The target, a glutaredoxin domain-containing protein from Salvia splendens: MSTCCMCHAVKRLFCGMGVSPTVYELDHDPMGRDIEAALSHLLGGAAAMPVVFVGGKLVGPMDRVMAAHIGGALVPLLKEAGRALALK

The starting design, a 92-residue minibinder: PKAFIREVRRNIRFLKREIKKYKRKLKNGEKFPLFILESLLMFAEDVEDALRKQEKKHPDDKEYRRAIRRLIKILKRLIRELRELIKIKKAN

Predicted complex (target, then binder):
């Protein structure tokens, strides 16, 4: 569980767009369980890791990130925000 | 270990859905940018890499490794399908 299995995919996608995502490890945070619970509530079910934010906006797990990318929504969000956060 | 398998299955469902969608679009002559198929292929390759790394981390768990190998077989098929779609798209 120590290594986020899909973190390479996140990094590869965002680095290809010129953005290096910040990765935060919930396992190393005393509040990690509470954060996971909040994410599960926001996402309407069990949170799949990693969960990605772009400029503070929740994009979701990797399949939602990919859907946003191929749908043309991800690049405009990154241009506006210039940053991404991945929780793992 | 069960959370990882659920995550991969979610991503496989997404890949299958998108492959079916773009296969239909190609058949119907609908236009779309090539980067979509290339992005899906890269994602499928990254999911396979994640599965292979996870298998190496659990050398003694035969059931888990067997489940991972089944998922790898599915991803290899999806990757072949994506490569074929890219070939068709480039030819058009």
């Amino acid at each position: 569980m120590s290594t986020c299995c899909m973190c390479h995919a996140v990094k590869r996608l965002f680095c290809g767009m010129g953005v290096s995502p910040t990765v935060y490890e919930l396992d190393h945070d005393p509040m990690g369980r509470d954060i996971e619970a909040a994410l599960s509530h926001l996402l309407g079910g069990a949170a799949a890791m990693p969960v990605v934010f772009v400029g503070g906006k929740l994009v979701g797990p990797m399949d939602r990130v990919m859907a946003a990318h191929i749908g043309g929504a991800l690049v405009p969000l990154l241009k506006e925000a210039g940053r991404a956060l991945a929780l793992k | 270990p069960k959370a990882f398998i659920r995550e991969v299955r979610r991503n496989i469902r997404f890949l299958k859905r998108e492959i079916k969608k773009y296969k239909r679009k190609l058949k119907n002559g609908e236009k779309f940018p090539l980067f979509i198929l290339e992005s899906l292929l890269m994602f499928a390759e990254d999911v396979e890499d994640a599965l292979r790394k996870q298998e190496k981390k659990h050398p003694d768990d035969k059931e888990y490794r067997r489940a991972i190998r089944r998922l790898i077989k599915i991803l290899k098929r999806l990757i072949r399908e994506l490569r074929e779609l890219i070939k068709i798209k480039k030819a058009n």

The site is mostly helical. One stretch of the target presents Cys5, Met6, His8, Ala9 and Arg12, and another runs from Met62 and Asp63 through Met66 to His69 and Ile70, with the loop around Ala48 nearby. Two binder helices lie across this surface. None of these binders has been made or assayed, so every structure and binding effect is a prediction. Each round mutates the parent, the best design so far.

Round 1 changes Glu18 to Gln, and predicted binding is essentially unchanged. Both side chains rest against the target's Ile70 from the binder's first helix, so the negative charge seems dispensable. The parent stays.

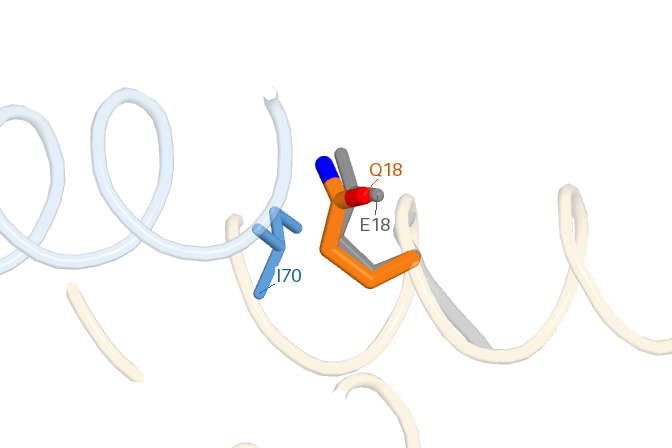
Glu18 to Gln beside Ile70, with the old side chain gray, the new one orange and target residues blue. In every panel, a dashed line is a polar contact in that particular model; the text goes by what most predictions agree on, which may be fewer bonds.

Round 2 combines Glu7 to Gln, Arg10 to Lys, Phe43 to Tyr and Lys57 to Pro, and comes out far behind in the prediction. No reliable binding arrangement emerges. In the parent, Arg10 forms a salt bridge with the target's Asp63, and Phe43 sits against target Met6, Met62 and Met66. A hydroxyl among methionines or a proline in a helix could be costly, but the effects cannot be separated.

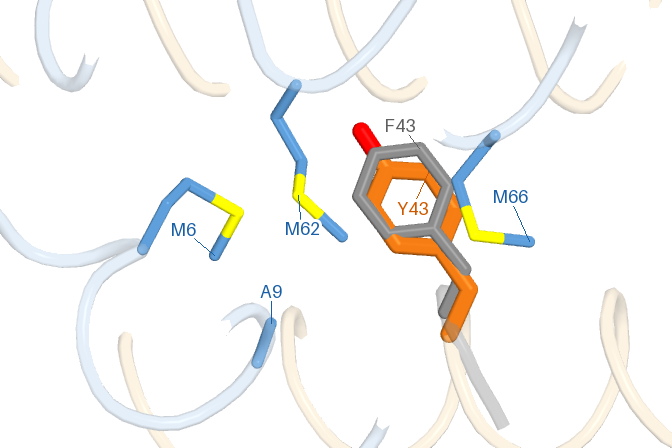
Phe43 to Tyr, with target Met6, Ala9, Met62 and Met66.

In round 3, Glu18 to Tyr and Gln54 to Met leave the prediction about level, and neither is kept. Tyr18 still meets the target's Ile70, now joined by the binder's Tyr22 and Leu40, while Met54 largely loses touch with target Cys5. The gain and loss may cancel.

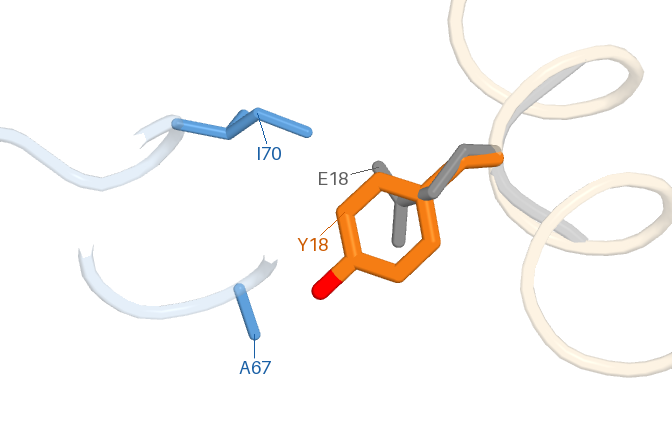
Glu18 to Tyr, near target Ala67 and Ile70.

Round 4 brings Phe14 to Gln, Ile36 to Phe, Met42 to Gln and Gln54 to Val, and the predicted effect is strongly negative. The model cannot place this binder with confidence. The parent's Phe14 covers target Asp63, Met66 and Ala67, and its Ile36 meets Ile70. Disturbing that largely nonpolar packing is one possible cause.

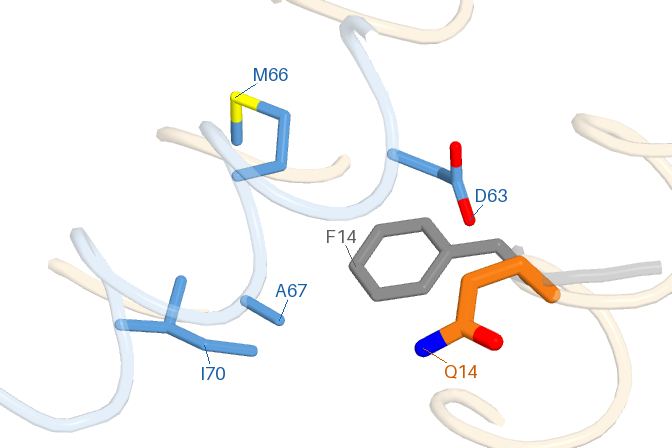
Phe14 to Gln, overlaid on the parent's pose, with target Asp63, Met66, Ala67 and Ile70.

Round 5 changes Glu7 to Met, giving a much better predicted binder. The glutamate only grazed the target's Met6, Met49 and Pro50. Methionine settles against Met6 and Ala48, and the binder's Ala50 also gains contact with Met6. A flexible hydrophobic chain probably suits this nonpolar patch better than a carboxylate, which prefers water. This design becomes the parent.

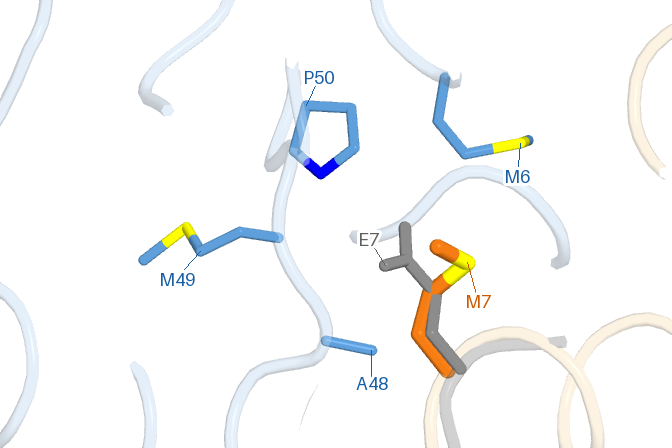
Glu7 to Met, with target Met6, Ala48, Met49 and Pro50.

With Arg10 to Gln, Phe14 to Ala, Met42 to Leu and Ala50 to Val, round 6 is expected to be a far weaker binder. Its placement is uncertain. The set removes the charge paired with target Asp63 and the ring over Met66, and adds bulk against Cys5 and Met6. Any of these could matter.

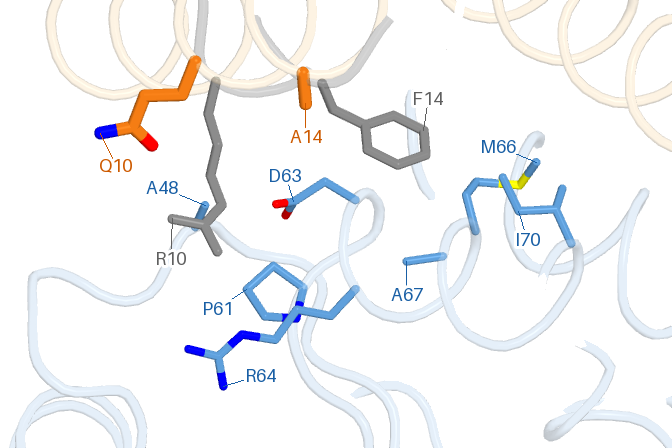
Phe14 to Ala and Arg10 to Gln, overlaid on the parent's pose, near target Asp63, Arg64, Met66 and Ala67.

Round 7 changes Lys20 to Arg, with no appreciable predicted effect. Neither side chain makes lasting contact with the target, and the charge is conserved. The parent is retained.

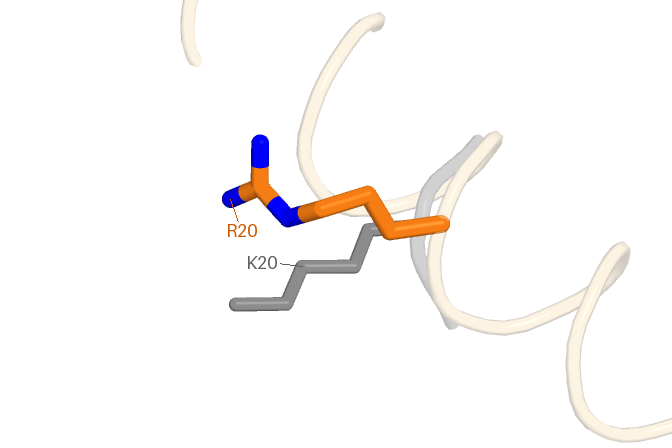
Lys20 to Arg, with no target residue close enough to show.

Round 8 introduces Phe4 to Glu, Glu18 to Lys, Leu40 to Phe and Lys57 to Met, and falls far behind in the prediction. No dependable complex is found. In the parent, Glu18 touches target Ile70, Leu40 only brushes it, Lys57 hydrogen-bonds to target Ser2, and Phe4 has no stable contact. These modest contacts do not readily explain so large a loss.

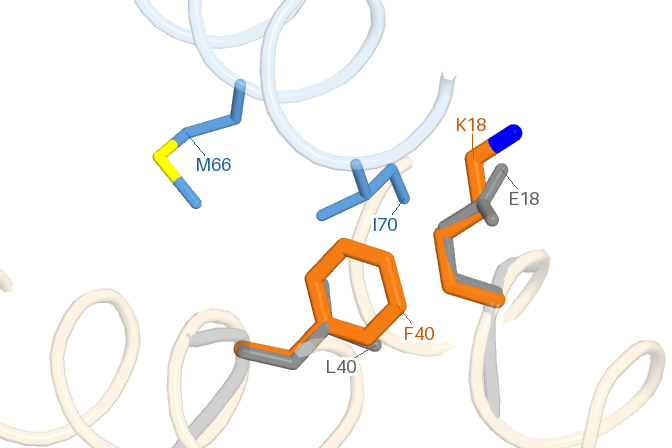
Glu18 to Lys and Leu40 to Phe, overlaid on the parent's pose, with target Met66 and Ile70.

Round 9 pairs Glu18 to Gln with Met42 to Gln and comes out ahead in the prediction. The glutamines keep the old contacts, with target Ile70 and Arg12 respectively. Elsewhere, the binder's Asn11 gains a hydrogen bond to the backbone of Asp63, and its Lys57 meets Cys5. Gln18 alone was neutral in an earlier parent, which hints that a polar residue at position 42 suits the charged Arg12, although Gln42 is never tried alone. Both mutations pass into the new parent.

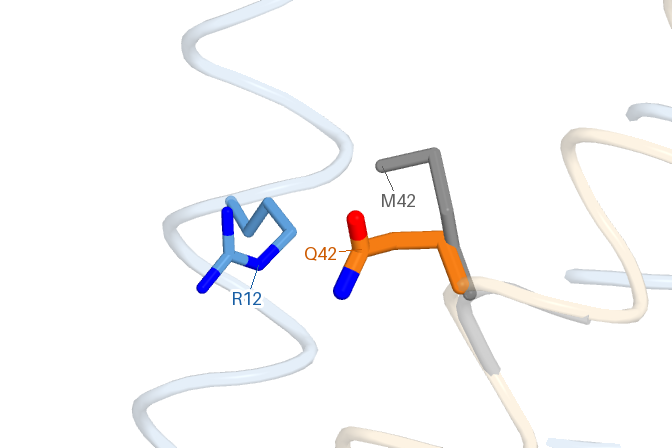
Met42 to Gln, beside target Arg12.

Round 10 changes Phe43 to Val, and the result is a much poorer predicted binder. The ring lay against the target's Met62 and Met66, and without it the model finds no convincing fit. Valine is hydrophobic too, but probably too short to reach these methionines, whose side chains pack well against aromatic rings.

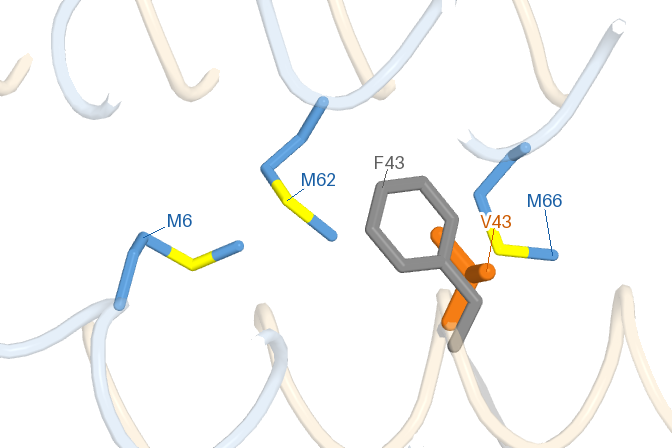
Phe43 to Val, overlaid on the parent's pose, with target Met6, Met62 and Met66.

In round 11, Gln18 to Ile has a negative predicted effect. Isoleucine keeps the contact with target Ile70, and the binder's Leu40 gains one, so the contacts do not explain the decline. A hydrophobic neighbor does not guarantee that a hydrophobic replacement will help. Gln18 stays.

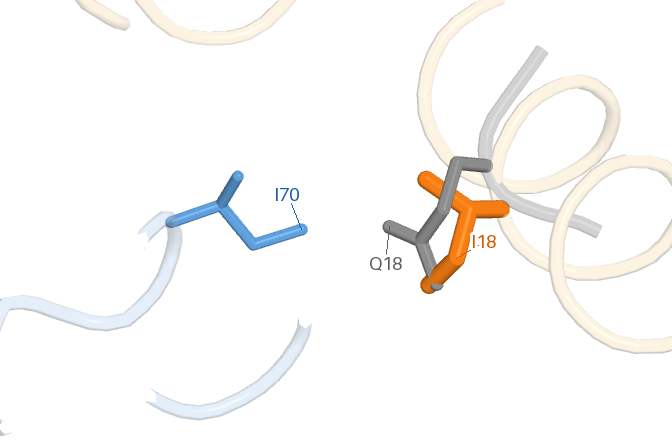
Gln18 to Ile, beside target Ile70.

Round 12 changes Phe4 to Leu and is expected to be a weaker binder. Phenylalanine only skimmed the target's Cys5, and leucine has no persistent contact. The binder's Gln54 and Lys57 also lose Cys5, and its Asn11 loses the backbone hydrogen bond. The ring may help position the two helices, so that its influence exceeds its direct contact.

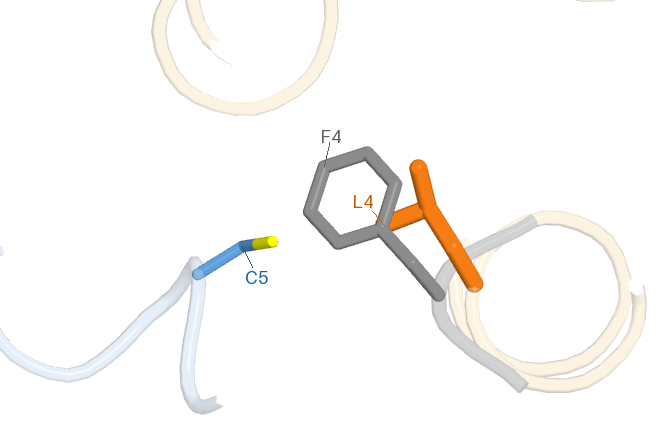
Phe4 to Leu, near target Cys5.

Ser39 to Tyr and Ala50 to Ile put round 13 far behind in the prediction. The binder has no well-defined placement. In the parent, Ser39 hydrogen-bonds to target His69, and Ala50 lies against Cys5 and Met6. Both mutations put large side chains where small ones fit, so crowding at either position is plausible.

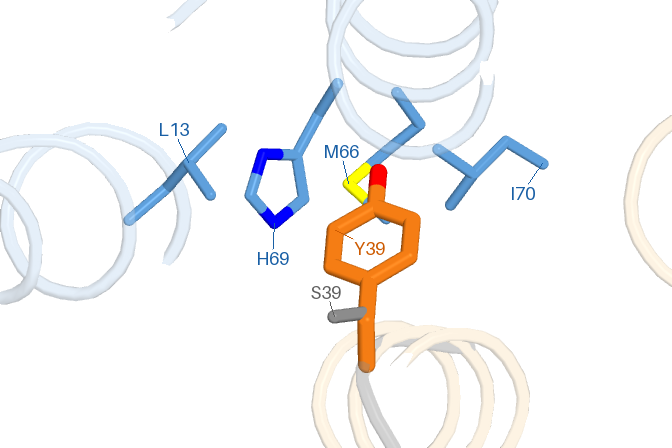
Ser39 to Tyr, overlaid on the parent's pose, with target Leu13, Met66, His69 and Ile70.

Round 14 combines Arg10 to Gln, Phe14 to Ile, Ile36 to Ala and Asp46 to Phe, with a strongly negative predicted effect. The modelled complex is unreliable. The mutations remove the charges paired with target Asp63 and Arg12 and shrink side chains facing Met66 and Ile70, so no single cause can be assigned.

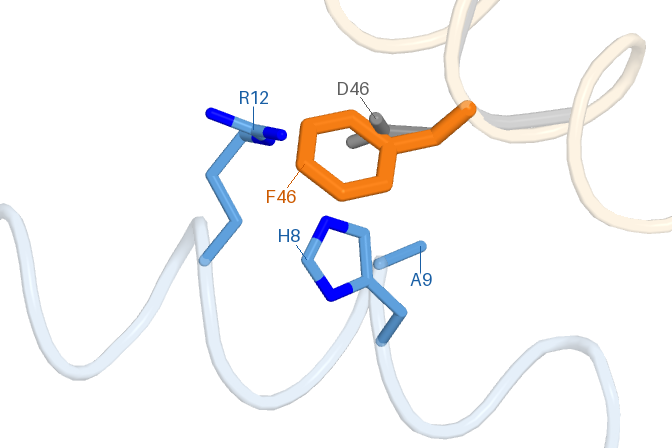
Asp46 to Phe, overlaid on the parent's pose, with target His8, Ala9 and Arg12.

Round 15 changes Arg10 to Tyr and yields a far poorer predicted binder. No trustworthy arrangement remains. Arginine both lay against the target's Asp63 and paired with its charge, which tyrosine cannot do. That pairing apparently outweighs any repulsion from the target's nearby Arg64. Whether lysine could substitute is unresolved, since it appeared only alongside other mutations.

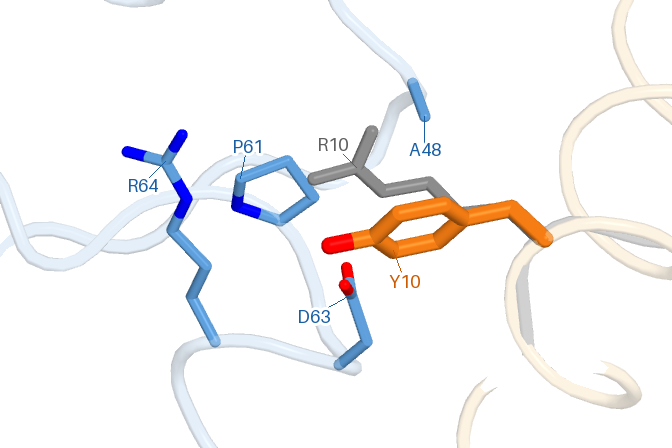
Arg10 to Tyr, overlaid on the parent's pose, with target Ala48, Pro61, Asp63 and Arg64.

With Asp46 to Ile, round 16 is expected to bind much more weakly. Isoleucine touches the target's Ala9 and Arg12, but the salt bridge to Arg12 is gone. The binder's Val47 and Ala50 also lose Met6, and the Asn11 hydrogen bond disappears. The charge pair probably helps seat the second helix in a way that nonpolar contact cannot.

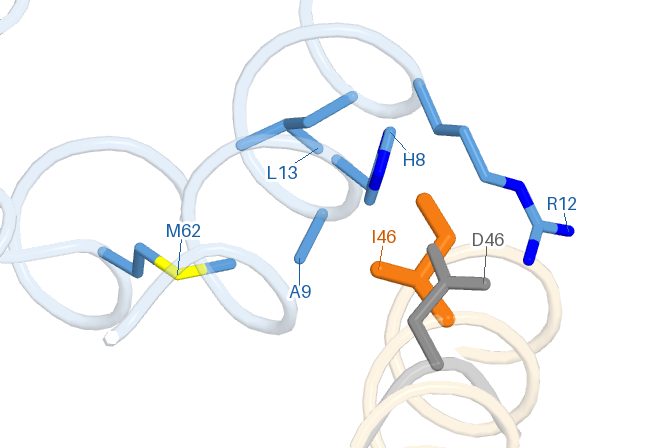
Asp46 to Ile, with target His8, Ala9, Arg12, Leu13 and Met62.

Round 17 makes Arg10 to Asn, Gln18 to Trp, Leu40 to Met and Phe43 to Ala, and comes out far behind in the prediction. The model again fails to settle on a complex. Losing Arg10 at target Asp63 and Phe43 at Met62 and Met66 was costly in separate rounds, so this result says little about the other two mutations.

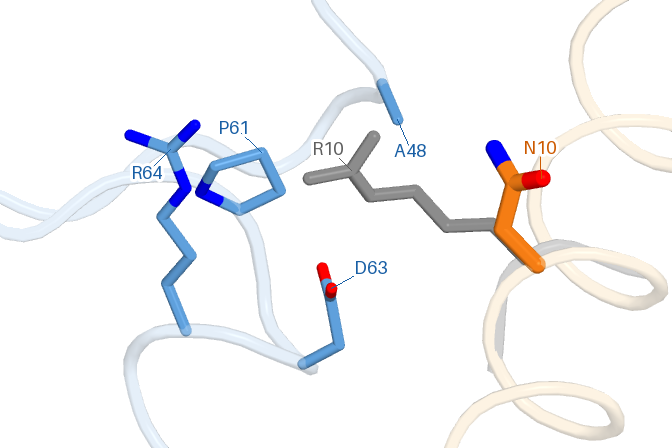
Arg10 to Asn, overlaid on the parent's pose, with target Ala48, Pro61, Asp63 and Arg64.

Round 18 combines Met7 to Val, Tyr22 to Arg, Asp49 to Tyr and Gln54 to Asn, and is a better predicted binder. Val7 keeps target Ala48 but gives up Met6. Tyr49 packs against His8, which the aspartate scarcely reached. Asn54 stays on Cys5, where the binder's Phe4 now also rests, and position 22 remains without regular target contact. The ring against histidine may help, but no mutation is isolated. All four are kept.

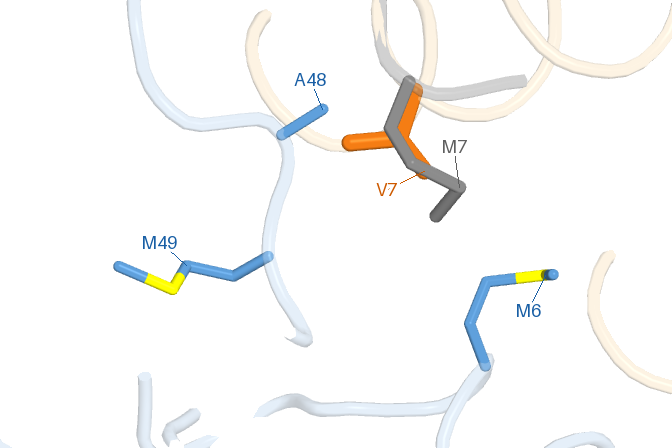
Met7 to Val, with target Met6, Ala48 and Met49.

This design is the best overall, with a confidently modelled interface and far better predicted binding than the start: PKAFIRVVRRNIRFLKRQIKKRKRKLKNGEKFPLFILESLLQFAEDVEYALRKNEKKHPDDKEYRRAIRRLIKILKRLIRELRELIKIKKAN

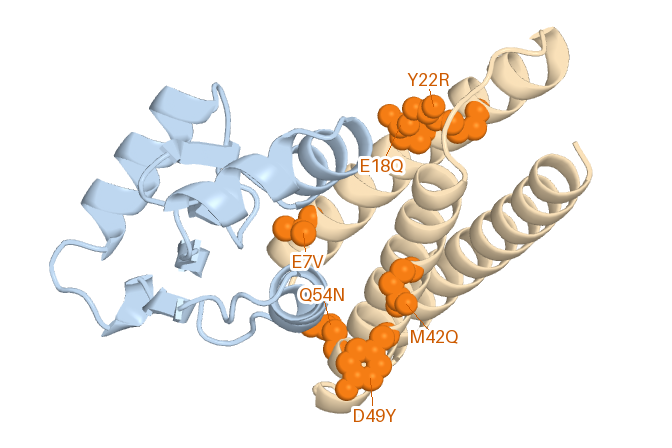
The final complex, with the target pale blue, the binder pale orange and side chains that differ from the start as orange spheres.

For this target, the predictions favor nonpolar packing flanked by two salt bridges. Single mutations support binder Phe43 against the target's methionines, Arg10 opposite Asp63, Asp46 opposite Arg12, and Phe4 near Cys5. Position 7, beside target Ala48, is better nonpolar than acidic, with methionine the clearest case.

Evidence from combined mutations is less certain. It favors keeping binder Phe14 over Met66 and Ala67, Ile36 against Ile70, and small residues at 39 and 50, facing His69 and Met6. It also supports Gln42 beside target Arg12 and Tyr49 against His8. The predictions argue against shrinking Phe43 or Phe4, placing isoleucine at 18, or trading either salt bridge for an uncharged, bulky side chain.